A phenylalanine on a helix, flanked by an aspartate and a leucine, lay at the centre of this site on an actinomycete voltage-gated potassium channel, of which the sequence may represent one domain. The binder was an antibody Fv. Structures and changes in binding all came from computer prediction, with nothing measured at the bench.

Target: MTDHILVIGYGDTGRSAVNSVLASQSDARLTVLDIDFLAAVEATANGVAAVVGDGRDRCALDEAAADIADRVIVAVPDDLNAFLITRAVRPLNPDTLIVVVIREPVNHAIFTSDGIVTVHKQQPPDDRQT

Starting Fv: VH: EVQLVESGGGLVQPGGSLRLSCAASGFTFSDFYMHWVRQAPGKGLEWVAVINPNSGTTAYADSVKGRFTISADTSKNTAYLQMNSLRAEDTAVYYCARNAYPSSPYFDYWGQGTLVTVSS VL: DIQMTQSPSSLSASVGDRVTITCRASQDIYSRLAWYQQKPGKAPKLLIYSASSLQSGVPSRFSGSGSGTDFTLTISSLQPEDFATYYCQQYKSHPFTFGQGTKVEIK

Numbering runs sequentially along each chain; antibody residues are marked VH or VL, and unmarked ones belong to the target. In the starting model, F37 was surrounded by VH Y33, VH V50, VH P105 and VL F96. CDR-H3 hydrogen-bonded to the backbone of I35 and F37, while VL R32 and VL K92 paired with E63. Each mutant was compared with the reference, the best design up to that point.

The interaction made by VH Y33K+P102Y was predicted to be far weaker than that of the starting design. VH Y33 in CDR-H1 had hydrogen-bonded to D36 and touched F37 and L38, while VH P102 in CDR-H3 had rested against D36. The mutant could not be placed reliably, leaving no contacts to explain the loss.

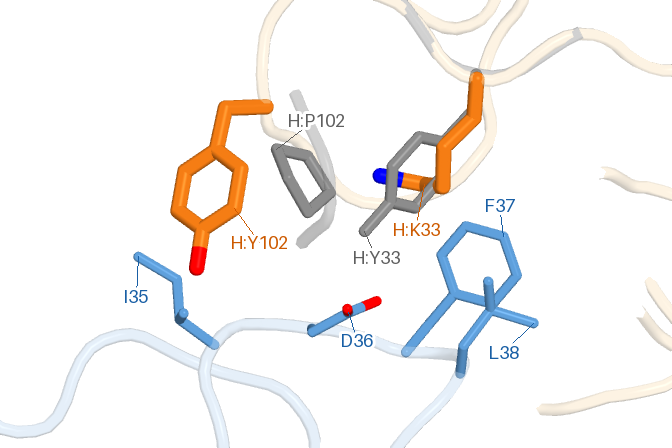
VH Y33K+P102Y laid onto the earlier pose beside I35, D36, F37 and L38, with old side chains gray, new ones orange and target residues blue. In every panel, a dashed line is a polar contact in that particular model; a bond that most other predictions lack is treated as absent in the text.

VH P102L+VL Y30I was probably a much worse binder, by prediction. VH L102 touched I35 but lacked the proline's contact with D36 and its backbone hydrogen bond to F37. In CDR-L1, VL I30 still lay against E63. The lost backbone bond was a plausible cause, though neither substitution was tried alone.

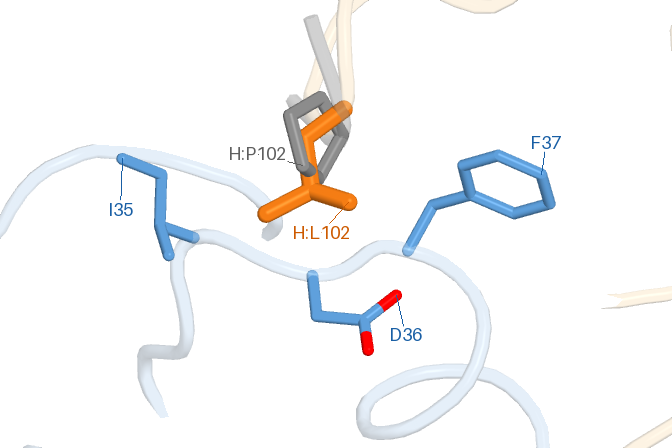
VH P102L with I35, D36 and F37.

In this Fv, VH Y33R sharply reduced predicted binding. The arginine formed a salt bridge with D36 but gave up the tyrosine's contacts with F37 and L38. Here the charge pair apparently did not repay the lost hydrophobic contact.

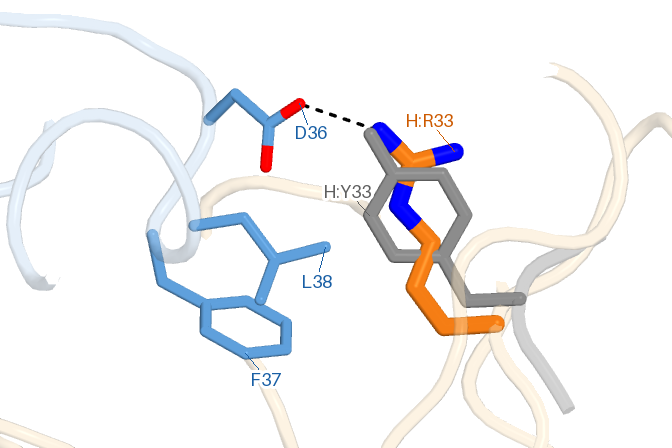
VH Y33R with D36, F37 and L38.

For VL R32K, the computation gave tighter binding, and this mutant became the reference. Like the arginine, the CDR-L1 lysine hydrogen-bonded to the backbone of V52, on a strand, and formed a salt bridge with E63. Its smaller charged head may have fitted better between them, but the unchanged contacts did not explain the gain.

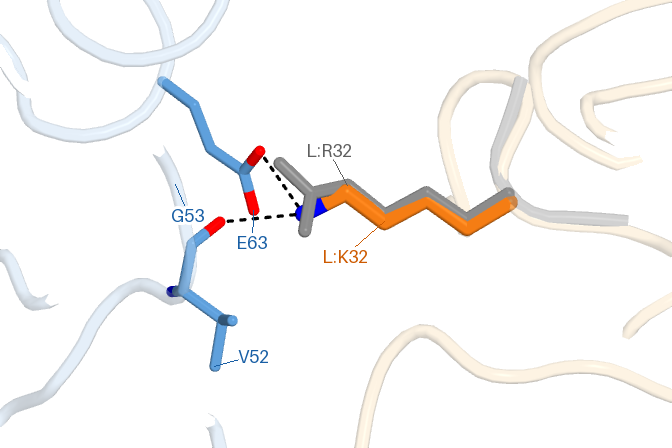
VL R32K with V52, G53 and E63.

The modelled interaction of VH N54D+VL Y30R lost strength against the new reference. Neither asparagine nor aspartate at VH 54, in CDR-H2, held a lasting contact with the target. VL R30 gained a salt bridge to E63, but VL K32 lost both its bonds, suggesting competition between the two cations.

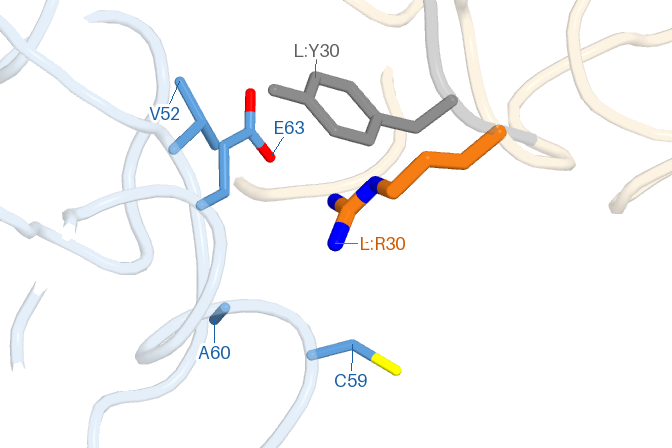
VL Y30R with V52, C59, A60 and E63.

VH Y33R, now alongside VL K32, was predicted to be a worse binder than the reference. Once more, a salt bridge to D36 came at the expense of contact with F37 and L38.

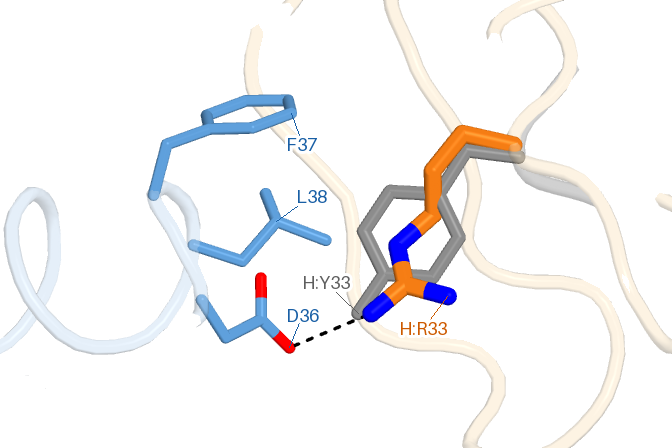
VH Y33R with D36, F37 and L38.

Introducing VH T57Y greatly reduced expected binding. The CDR-H2 threonine had sat against L38, whereas the tyrosine only grazed it. The large ring presumably could not settle where the short, branched side chain had fitted.

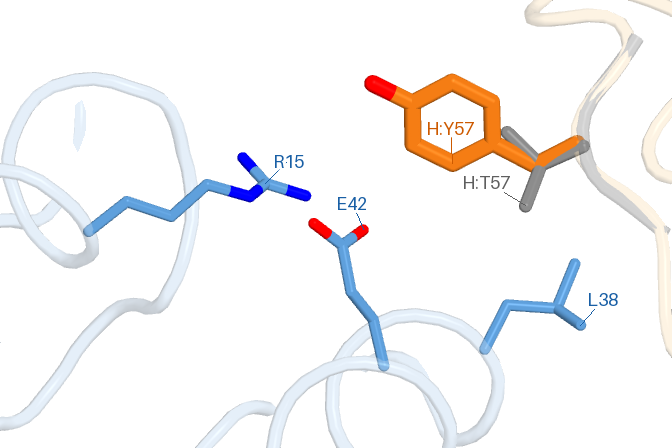
VH T57Y with R15, L38 and E42.

Binding computed for VH P102K+VL F96W was tighter, and both substitutions were carried forward. VH K102 kept the D36 contact and the backbone bond to F37, and also reached I35. In CDR-L3, the larger ring of VL W96 touched V41 as well as F37. Each extended the contact surface without sacrificing an existing contact, so the credit could not be divided.

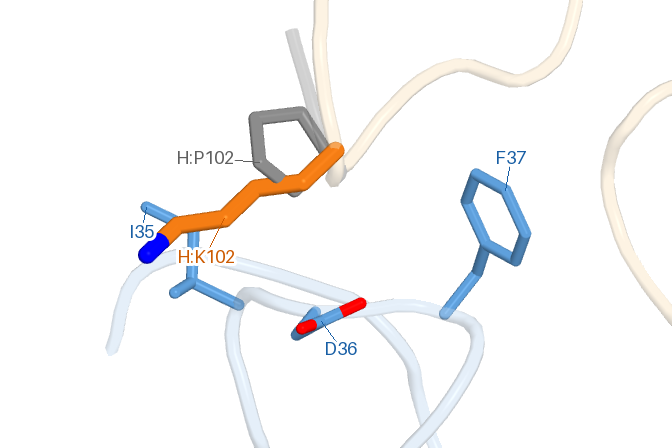
VH P102K with I35, D36 and F37.

The interface of VL Y30W was predicted to lose a great deal of strength. The tryptophan reached C59 and A60 and hydrogen-bonded to E63, but VL K32 lost its bonds to V52 and E63, and VH K102 left I35. The new contacts seemed to have displaced more valuable ones.

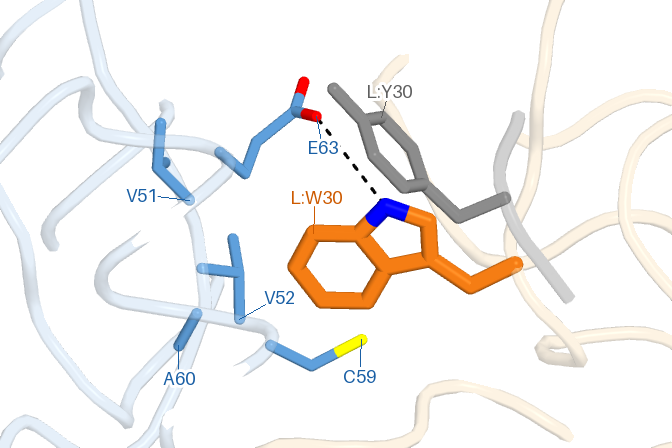
VL Y30W with V51, V52, C59, A60 and E63.

VH H35Y+VL Y30H was modelled as a far worse binder. VH H35 had touched F37, and VL Y30 had touched E63. A tyrosine might have crowded F37, but with no trustworthy model of the complex, neither substitution could be singled out.

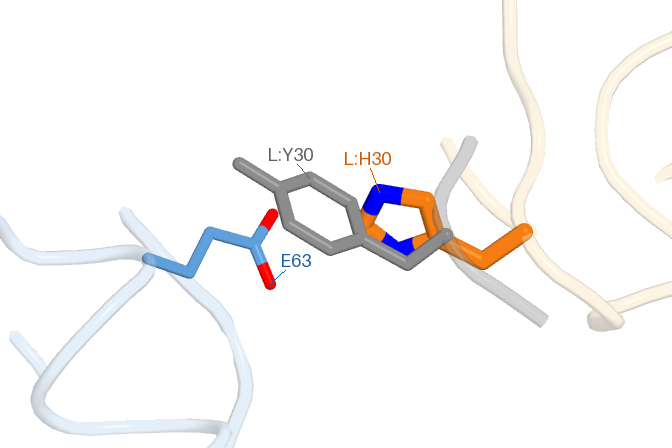
VL Y30H with E63.

In this binder, VH S103D+P105V left predicted binding about the same, and the reference stood. These CDR-H3 positions still touched I35 and F37, respectively, although the backbone bond from VH 103 to I35 disappeared, as did close packing between VH Y33 and D36. Those losses were evidently either minor or offset.

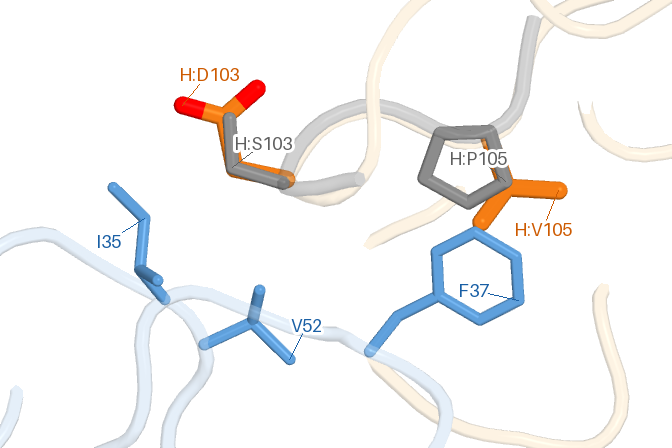
VH S103D+P105V with I35, F37 and V52.

For VL Y30R alone, the computed binding was weaker. The arginine again paired with E63 while VL K32 lost both E63 and V52. This exchange therefore did not need the earlier VH N54D, which supported the idea of competition.

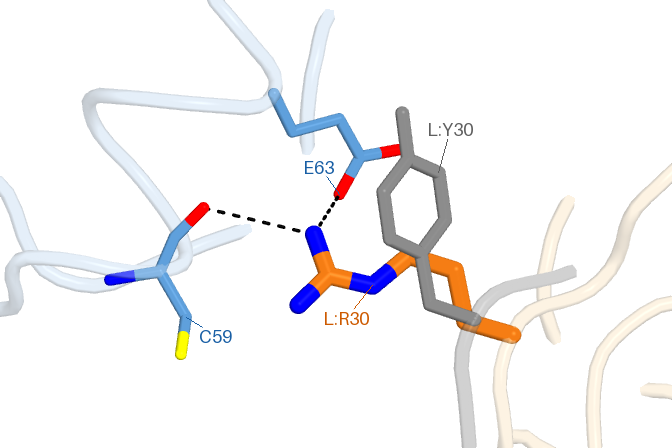
VL Y30R with C59 and E63.

The interaction made by VL Y30N was also expected to weaken. The short asparagine scarcely reached E63, and the VL K32 salt bridge disappeared. Since a larger, a charged and a smaller replacement had each broken that bridge, the tyrosine probably helped hold the lysine and glutamate together.

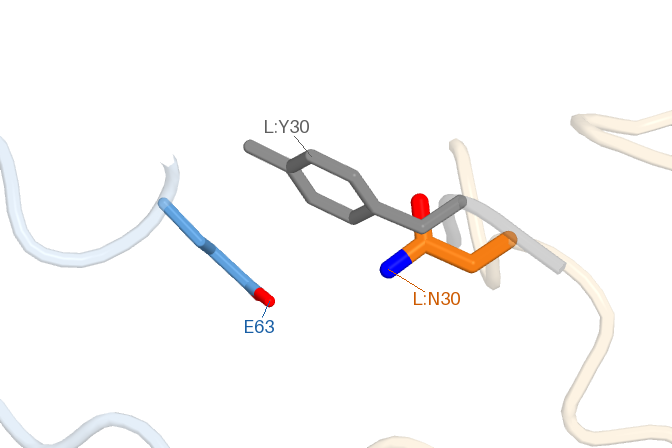
VL Y30N with E63.

VH Y33R+Y101D was predicted to be a better binder and became the reference. This time VH R33 formed its salt bridge with D36 while staying against F37. VH 101, in CDR-H3, only brushed F37 as either residue. VH K102 lost its D36 contact, and the bond to the I35 backbone now appeared to come from the side chain of VH S103. The aspartate may have helped position the arginine, but VH K102 and VL W96 had also arrived since VH Y33R was last tried, so the cause of the reversal remained open.

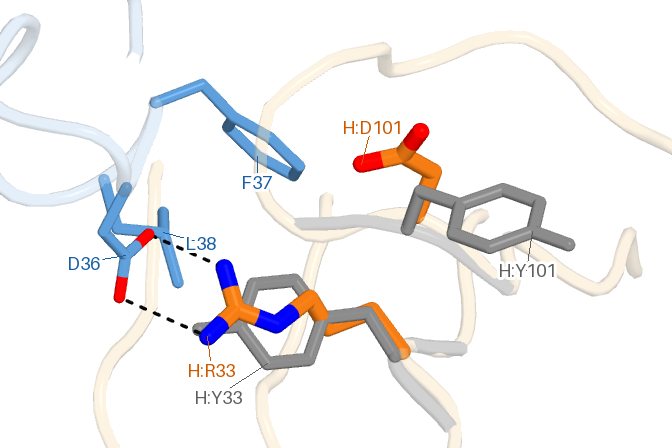
VH Y33R+Y101D with D36, F37 and L38.

In that background, VH S103T+P105M severely reduced predicted binding. The serine had hydrogen-bonded to I35 and the proline had lain against F37. Extra bulk may have disturbed the loop, but the mutant's position was too uncertain to tell.

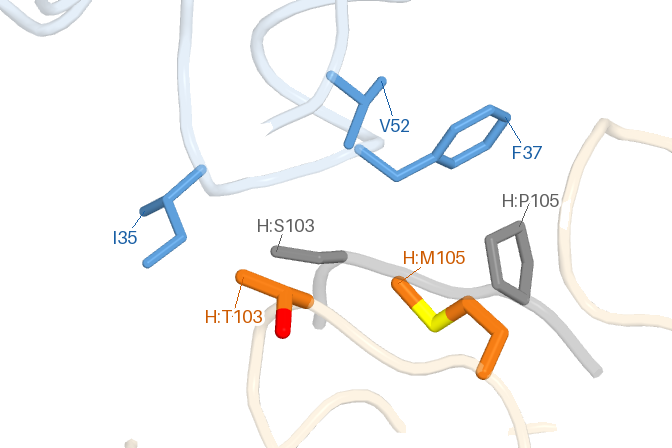
VH S103T+P105M with I35, F37 and V52.

The best design overall carried VH Y33R+Y101D+P102K and VL R32K+F96W. It had a confidently modelled interface and was predicted to bind far better than the starting Fv.

Final Fv: VH: EVQLVESGGGLVQPGGSLRLSCAASGFTFSDFRMHWVRQAPGKGLEWVAVINPNSGTTAYADSVKGRFTISADTSKNTAYLQMNSLRAEDTAVYYCARNADKSSPYFDYWGQGTLVTVSS VL: DIQMTQSPSSLSASVGDRVTITCRASQDIYSKLAWYQQKPGKAPKLLIYSASSLQSGVPSRFSGSGSGTDFTLTISSLQPEDFATYYCQQYKSHPWTFGQGTKVEIK

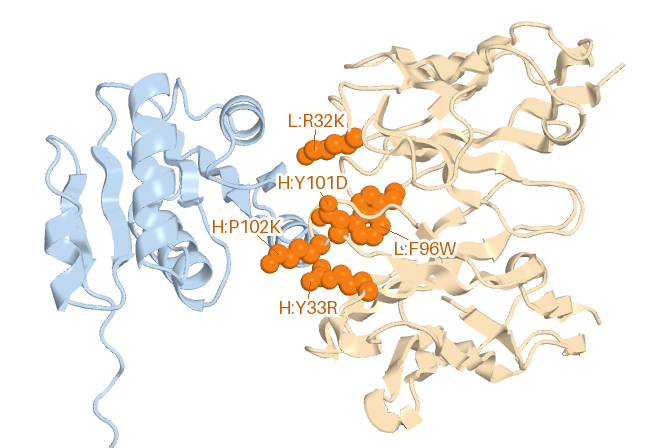
The whole final complex, with the target pale blue, the Fv pale orange and side chains that differ from the start as orange spheres.

The predictions favored a close enclosure of F37 by VH R33, H35, V50, N99 and P105, with a large aromatic at VL 96 that joined VL H94 against V41. Arginine at VH 33 suited D36 only in the setting where it also touched F37, accompanied by VH D101, VH K102 and VL W96. Along the I35 to F37 backbone, the preferred arrangement was lysine at VH 102 and a small hydrogen-bonding residue at VH 103, while L38 was better served by threonine than tyrosine at VH 57. At E63, the models favored lysines at VL 32 and VL 92, with the former also bonded to V52 and tyrosine retained at VL 30. They argued against a competing cation or larger ring at VL 30, against enlarging VH 103 and VH 105 together, and against gaining a salt bridge at the cost of contact with F37.